Designing a minibinder for the ascorbate-specific PTS system EIIA component

The target was the ascorbate-specific PTS system EIIA component from Actinomycetota.

Target sequence: MADAGNAVVIDAVTGVPAGDWRAAITESCRPLLDAGAVTDRYPARCVELIEEHGPYVVLAPGLALAHARPEDGVKQLCLASATLAEPVEFGHADNDPVDLVLAFGSPDDAQHLGLLQALAEHLLTGLADTLRQSTDREQAIRALERVAHSVEQDAGDGT

Starting binder: MSERERERRILEREIEEFRRLAKKKRGYSDSLIDRVISRIERWFEELGSDVLGFIIQLAFILAT

Folding the sequences together gives this model.
């Protein structure tokens, strides 16, 4: 069980049905919820933060980062990609519509910031296109595993 | 002031706001905040002004 507690939960799903941005966020978190990486509170908090702050999670054209905070029900480090069946409007002036959601959670503040920085680095170097072009779940999971591995490297290397 | 200098000033203001929100809302330690800021500054220096909008939005995400 100690090894399972250190493992990063990673998944990738495609064809995700969502009629609006609330459904897109909730359904994108579902693989993490089903794996036990987060509690039911986590997708609810993701939605609440977007309601409070607007569509701040839409970081780049077509891309949203579904997340909340470590204290909002994260059990272990987790990351999943969800490619939406149809693009969804989040209300972002520049980056709508969204067709790809990266859902993630971290169990503490240091891992939270580390994972977000690793995601940002990989997104700046083509991760979203790689995920959109992936032909099967295992290919997408391998791309996400590279993100998770770079979190481990950043903690040890400082870059 | 050049466009690069103007954009650097914008980045500095957003970094200052990130520090304030990260401490106030999240209680992040100074060392953790400094590490995040160093990474953001490095991205701006390496990738230039084309990523300024991405960095600004990311800073807000990091603070919430």
């Amino acid at each position: 069980m100690a090894d399972a507690g250190n493992a990063v939960v990673i998944d990738a799903v495609t064809g995700v049905p969502a009629g609006d941005w609330r459904a897109a966020i909730t359904e994108s978190c579902r693989p993490l919820l089903d794996a036990g990486a987060v509690t039911d509170r986590y997708p609810a908090r993701c939605v609440e933060l977007i309601e409070e702050h607007g569509p701040y999670v839409v970081l780049a054209p077509g891309l949203a980062l579904a997340h909340a905070r470590p204290e909002d029900g994260v059990k272990q480090l987790c990351l999943a990609s969800a490619t939406l069946a149809e693009p969804v409007e989040f209300g972002h002036a520049d980056n709508d519509p969204v067709d790809l959601v990266l859902a993630f959670g971290s169990p503490d503040d240091a891992q939270h910031l580390g994972l977000l920085q690793a995601l940002a680095e990989h997104l700046l170097t083509g991760l979203a296109d790689t995920l959109r072009q992936s032909t099967d779940r295992e290919q997408a999971i391998r791309a996400l595993e590279r993100v998770a591995h770079s979190v481990e490297q950043d903690a040890g290397d400082g870059t | 002031m050049s466009e690069r200098e103007r954009e650097r000033r914008i980045l500095e203001r957003e970094i200052e706001e990130f520090r304030r929100l990260a401490k106030k809302k999240r209680g992040y330690s100074d060392s953790l905040i400094d590490r995040v800021i160093s990474r953001i500054e490095r991205w701006f220096e390496e990738l230039g002004s084309d990523v300024l909008g991405f960095i600004i939005q990311l800073a807000f995400i990091l603070a919430t």

Every structure and every effect on binding described here was computed, not measured.

Trial 1. It would seem that Q57→L with F60→M left predicted affinity far lower. In the starting binder's third helix, Q57 hydrogen-bonded to target H92 and the backbone of target Y56 and V58, while F60 lay against target H53 and Y56. Leucine's side chain cannot make such bonds, a plausible cost, but the variant could not be placed reliably.

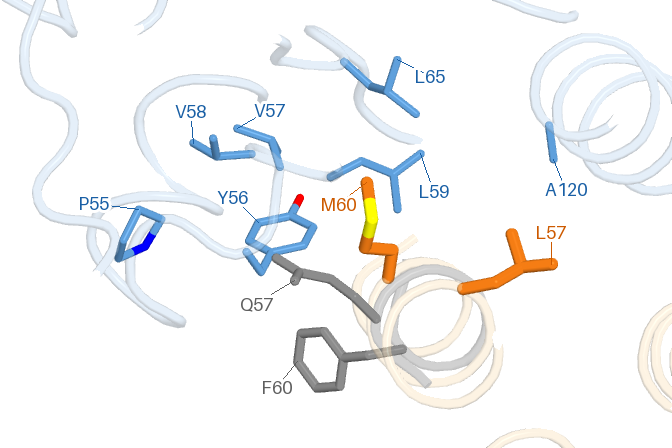
Q57→L and F60→M overlaid on the earlier pose near target Y56, V58 and L59, with old side chains gray, new ones orange and target residues blue. Dashes in these pictures mark polar contacts in a single prediction; the text goes by what most predictions agree on, which may be fewer bonds.

Trial 2. Engineered into the starting binder's second helix, L32→E, R35→N and W43→I greatly loosened predicted binding. L32 had touched target A110 and L113, R35 had only grazed target Q117, and W43 had covered target Q117, A120, E121 and L124. No dependable pose emerged; charging one hydrophobic contact and shrinking another may both have hurt.

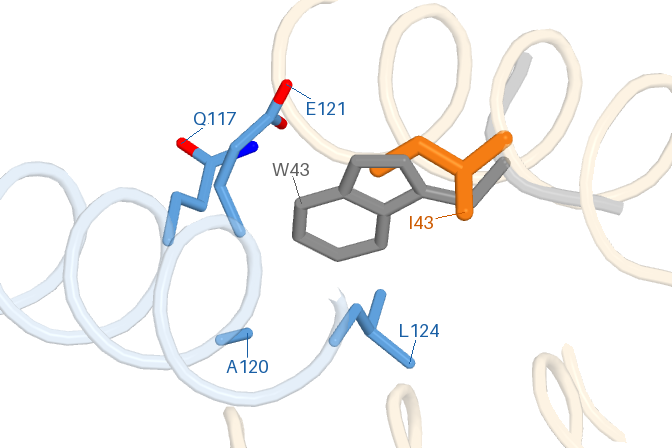
W43→I overlaid on the earlier pose, with target Q117, A120, E121 and L124.

Trial 3. Next came R26→L, L47→I and T64→R, and predicted binding was sharply diminished. R26, in the binder's first helix, had formed a salt bridge with target D109, which leucine cannot do. Binder L47 had rested on target L124, and the terminal T64 had scarcely reached the target. With the new pose uncertain, the lost bridge was only one suspect.

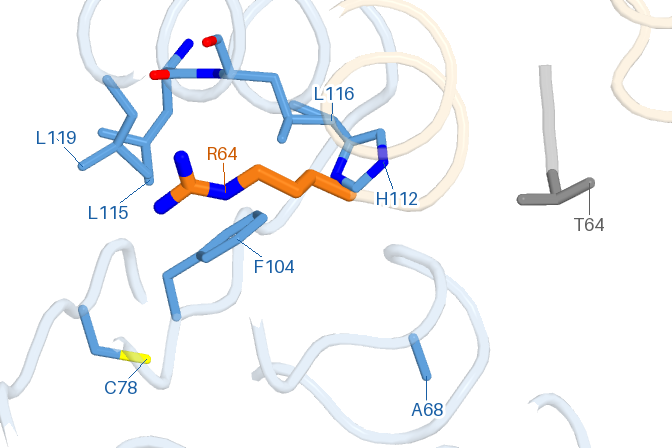
T64→R overlaid on the earlier pose, with target A68, H112 and L116.

Trial 4. Bearing S31→E, R39→K and F60→R, the binder was predicted to bind much more strongly, and it became the working design. Its K39 kept arginine's salt bridges to target E121 and D154, as suits a positive side chain facing acids. Neither E31 nor R60 made steady contact. Binder I61 gained target V57, while binder Q57 lost its bond to target V58. These shifts did not explain so large a gain.

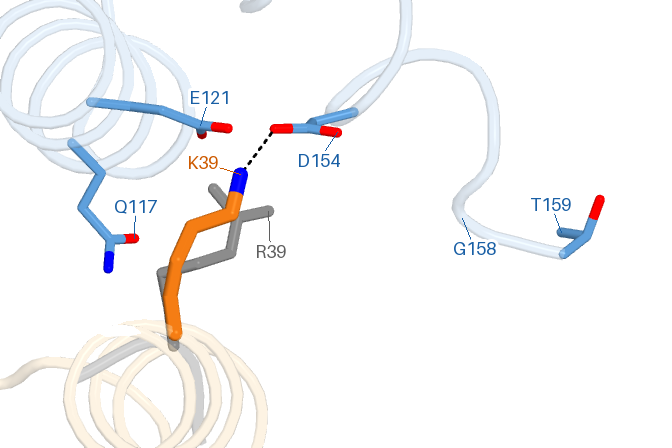
R39→K, with target Q117, E121 and D154.

Trial 5. Predicted binding under L32→Y and V36→A was impaired, so the working design stayed. Tyrosine kept leucine's contacts with target A110 and L113. Binder V36, however, had packed against target L113 and Q117, with a backbone hydrogen bond to the latter, and alanine only brushed Q117. The smaller side chain probably left this patch underfilled.

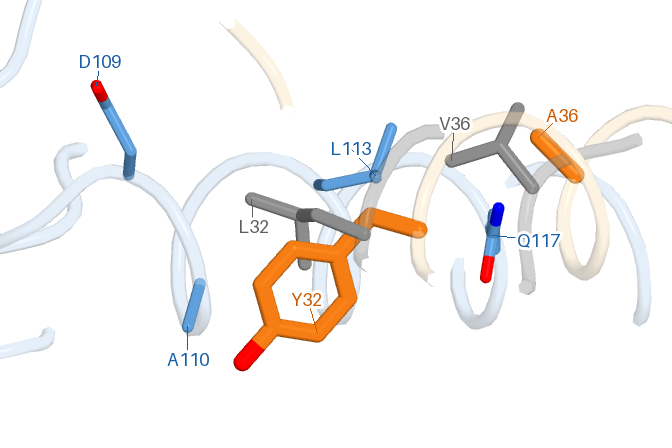
L32→Y and V36→A, with target A110, L113 and Q117.

Trial 6. If I had to sum up I40→M, R42→E and I61→V, the prediction would be much worse. Binder positions 40 and 42 had little contact before or after. I61 had nestled among target Y56, V57, L59 and L116, whereas valine touched only Y56 and H67. Binder Y28 also left target D109. A slightly shorter side chain may have filled the hydrophobic pocket poorly.

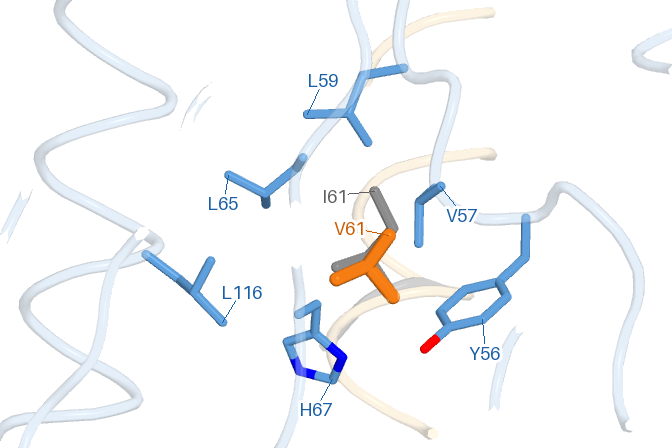
I61→V, with target Y56, V57, L59, H67 and L116.

Trial 7. It would seem that Y28→S, L32→V and I61→L left computed affinity far lower, with no trustworthy pose. Binder Y28, in the loop after the first helix, had covered target D109 and L113, and binder L32 had shared L113. Both became smaller, while leucine changed the branching at position 61. Lost coverage or altered shape could have been responsible.

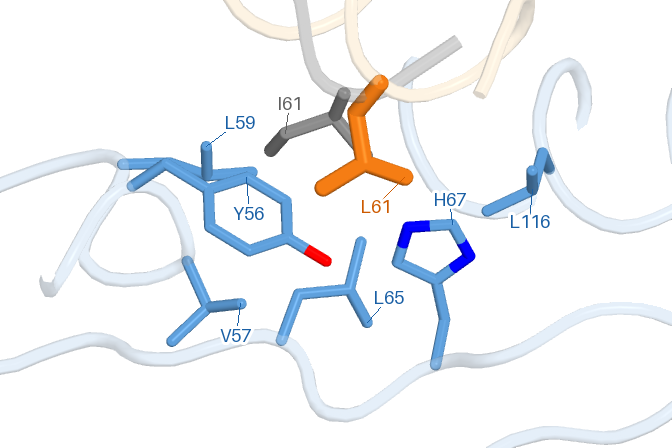
I61→L, with target Y56, V57, L59 and L116.

Trial 8. Engineered into the working design, Q57→R and L58→F tightened predicted binding, and both were carried forward. Arginine traded glutamine's hydrogen bonds to target Y56 and H92 for one to the backbone of target L59. Phenylalanine extended leucine's contact with target A120 to L116 and Q117, and binder I61 gained a backbone bond to target H67. Broader packing along the target helix plausibly helped, though neither substitution was tested alone.

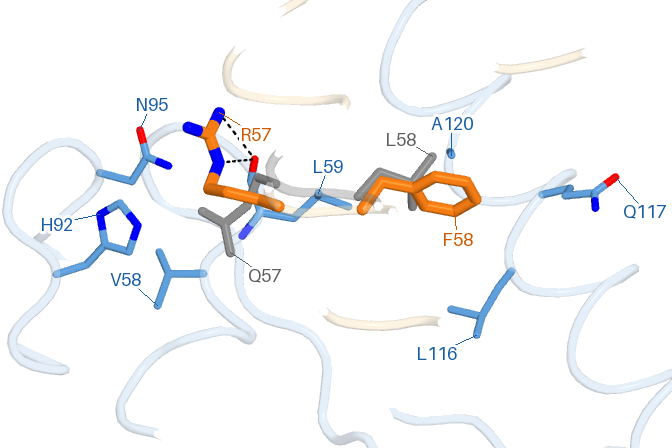
Q57→R and L58→F, with target L59, H92, L116, Q117 and A120.

Trial 9. Then came K39→A and I61→R, and predicted binding was greatly diminished. Alanine could not replace binder K39's salt bridges to target E121 and D154, and arginine brought charge to a position enclosed by target residues such as V57, L59 and L116. Either could account for the failure to find a credible pose.

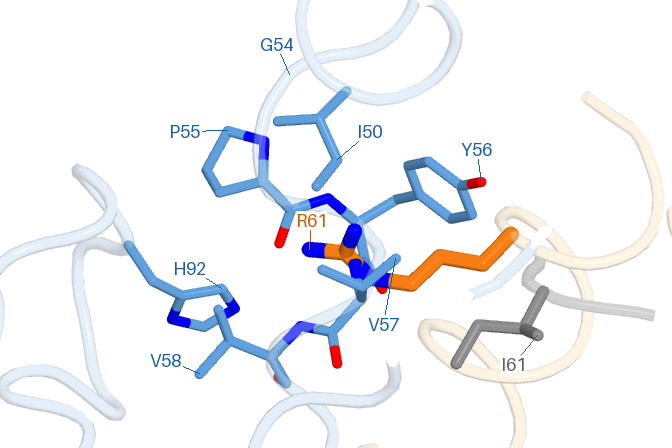
I61→R overlaid on the earlier pose, with target Y56, V57 and V58.

Trial 10. Bearing K24→E and T64→I, the binder was predicted to bind with about the same strength, and neither was kept. Its position 24 made no steady contact either way. Isoleucine, like threonine, packed against target H53 and Y56 and bonded through its backbone to target R69, so the hydroxyl appeared dispensable. Binder I61 lost target H67 at no evident net cost.

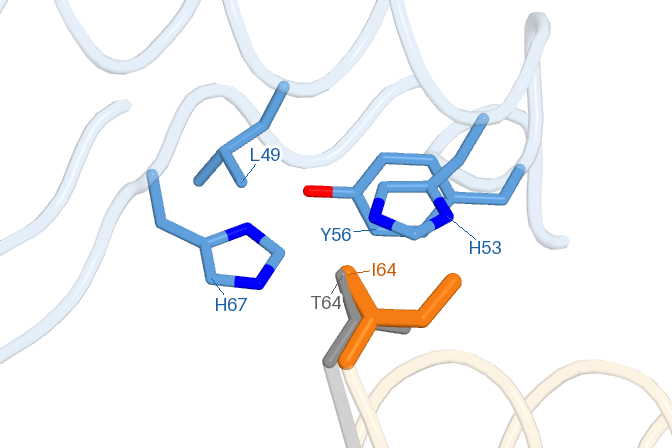
T64→I, with target H53, Y56 and H67.

Trial 11. Predicted binding under R26→N, L47→F and I61→A was severely impaired. Asparagine gave up the salt bridge to target D109, and alanine retained only target Y56 from isoleucine's pocket. Binder T64 also lost its bond to target R69. Phenylalanine added target T125 to L124, and binder Y28 gained a bond to R69, but these apparently could not compensate.

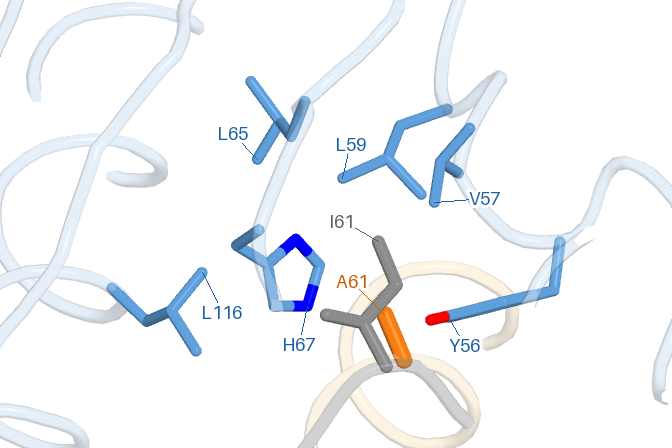
I61→A, with target Y56, V57, L59, L65, H67 and L116.

Trial 12. If I had to sum up the prediction for W43→L, L47→H and T64→I in a word, it'd be worse. Leucine kept target E121 and L124 but lacked tryptophan's reach to A120, histidine set a polar ring against L124, and binder K39 lost its bridge to E121. I64 kept threonine's contacts and had seemed harmless in trial 10, which pointed toward the second-helix substitutions.

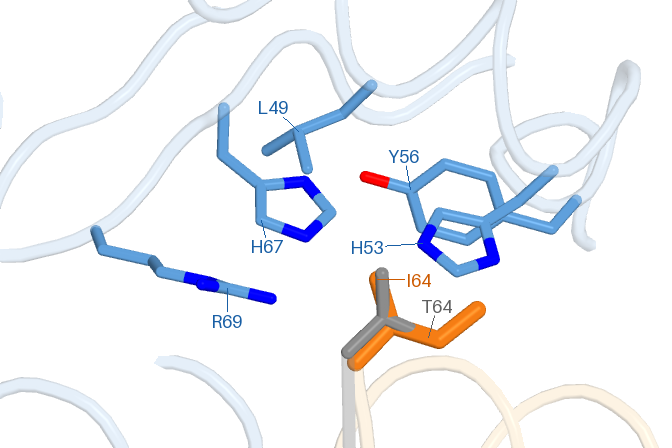
T64→I, with target H53, Y56 and R69.

Trial 13. It would seem that S38→R, A59→L and T64→I left predicted affinity higher, and all three entered the working design. Binder positions 38 and 59 made no steady target contact before or after, and I64 again preserved threonine's contacts. Binder I61 lost target H67, and binder L62 lost target L113. The contacts offered no explanation; arginine and leucine may have steadied the binder's helices.

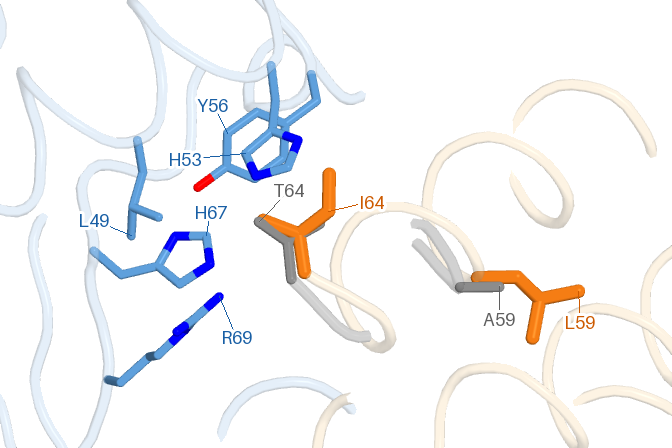
T64→I and A59→L, with target H53, Y56 and R69.

Trial 14. Engineered into this working design, R57→L and I64→K greatly loosened predicted binding. Leucine still touched target L59 but lost the hydrogen bond to its backbone. Lysine kept isoleucine's contacts, though it brought positive charge near target R69, and binder I61 slipped off target L116. As in trial 1, the result was consistent with position 57 needing a hydrogen-bond donor.

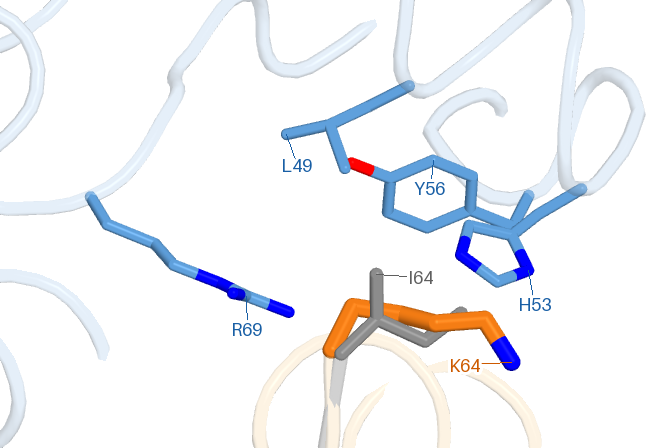
I64→K, with target H53, Y56 and R69.

Trial 15. Next were R35→L, F54→M and F58→I, and predicted binding was sharply diminished. Binder position 35 still only grazed target Q117. Methionine lost the phenyl ring's contacts with target A60 and A120, while isoleucine exchanged target L116 and Q117 for L59 and L124. The broad third-helix rings probably fitted this largely hydrophobic surface better than their replacements.

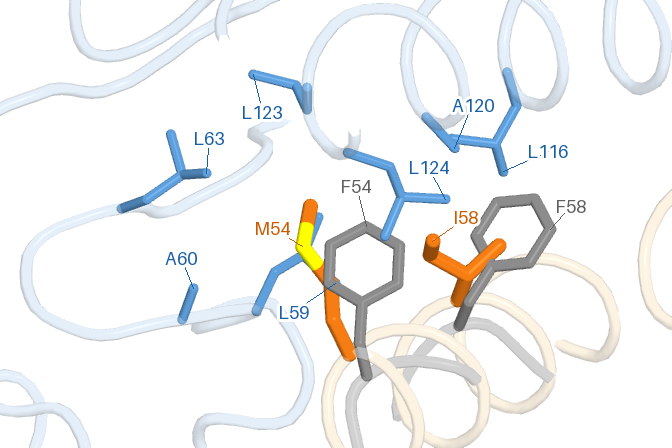
F54→M and F58→I, with target L59, A60, L116, A120 and L124.

Trial 16. Bearing V36→I and F54→A, the binder was predicted to bind far less strongly. Its F54 had spanned target L59, A60, A120, L123 and L124, and alanine reached only L124. Isoleucine at position 36 kept target L113 but lost Q117. Removing the ring likely left a cavity, although the shift at 36 may have contributed.

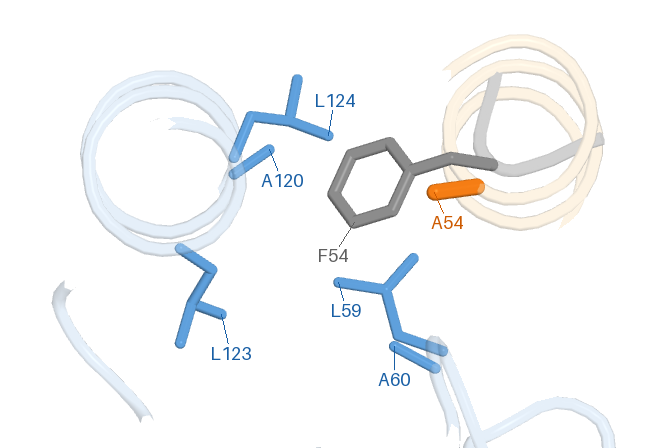
F54→A, with target L59, A60, A120, L123 and L124.

Trial 17. Predicted binding under Y28→F, F58→L and R60→F was heavily impaired. Without its hydroxyl, binder residue 28 lost target D109, and L58 lost target Q117. Binder R60 had by now been donating a hydrogen bond to the backbone of target H53; phenylalanine could only pack there. Binder I64 also lost its bond to target R69. Losing these polar contacts plausibly added to the cost of a smaller residue at 58.

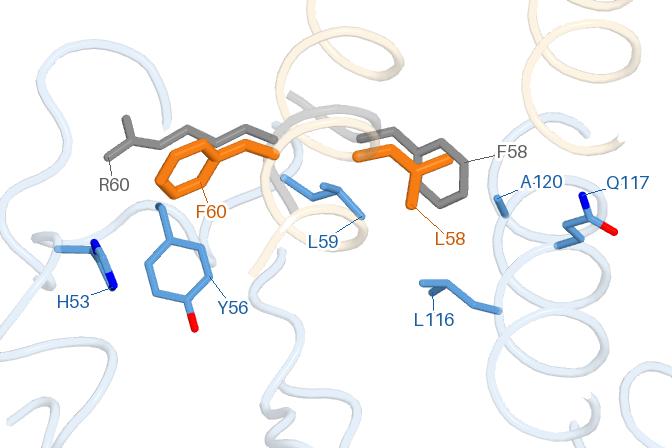
F58→L and R60→F, with target H53, Y56, L116, Q117 and A120.

Trial 18. If I had to sum up L32→K, R60→Y and I64→A, the prediction would be far worse. Lysine lost target A110, and alanine surrendered the packing against target H53 and Y56 and the bond to R69. Tyrosine did hydrogen-bond to H53, but binder R26 lost its bridge to target D109. The damage appeared to be spread over several sites.

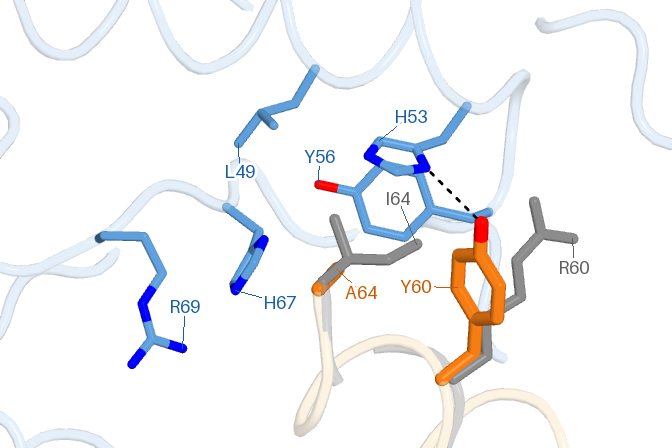
I64→A and R60→Y, with target H53, Y56 and R69.

Trial 19. It would seem that R35→S with L62→V left predicted affinity higher, and both were kept. Serine, like arginine, hardly touched target Q117, and valine only skimmed target L116, where leucine had packed. Binder L32 gained target D109, while binder F54 lost target L123. The smaller side chains may have let the helices settle, but the contacts did not establish why.

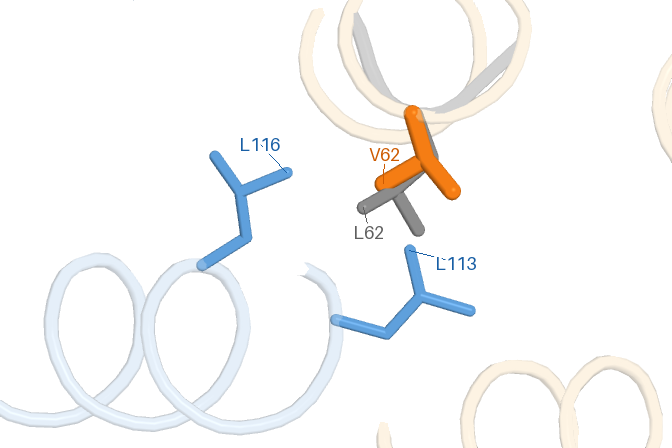
L62→V, with target L113 and L116.

That variant was the best overall, with a confidently modelled interface and predicted binding far stronger than at the start.

Final binder: MSERERERRILEREIEEFRRLAKKKRGYSDELIDSVIRKIERWFEELGSDVLGFIIRFLRIVAI

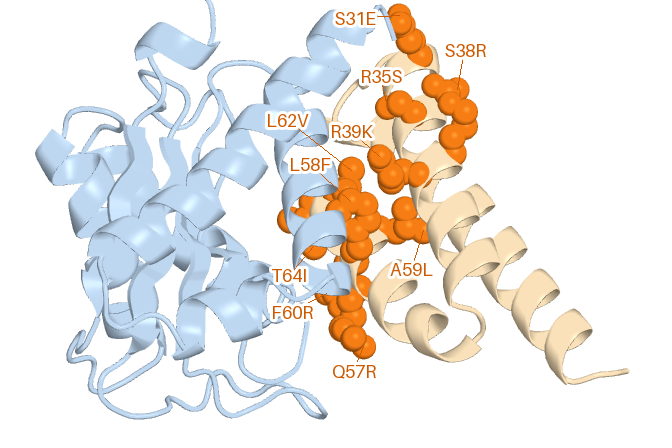
The final complex, with the target pale blue, the binder pale orange and side chains that differ from the start as orange spheres.

So what does this target want? Substitutions always came in groups, so each preference is an inference. The predictions favor a hydrophobic core on the binder's third helix: phenylalanines at 54 and 58, together covering target L59, L116, A120 and L124, and isoleucine at 61 among target Y56, V57, L59 and L116. Every variant that replaced I61 fared far worse. On the second helix, they favor L32 against target L113, V36 against target Q117, and W43 and L47 against target L124.

Around that core, the predictions favor positive side chains at binder 26 and 39, facing target D109 and E121, and tyrosine at 28. Arginines at 57 and 60 suit the backbone of target L59 and H53, and isoleucine or threonine at 64 suits target H53 and Y56. Binder positions 35 and 62 can be small. What the predictions argue against is shrinking the core side chains, putting charge at 32 or 61, and trading the salt bridges and hydrogen bonds for purely hydrophobic contact.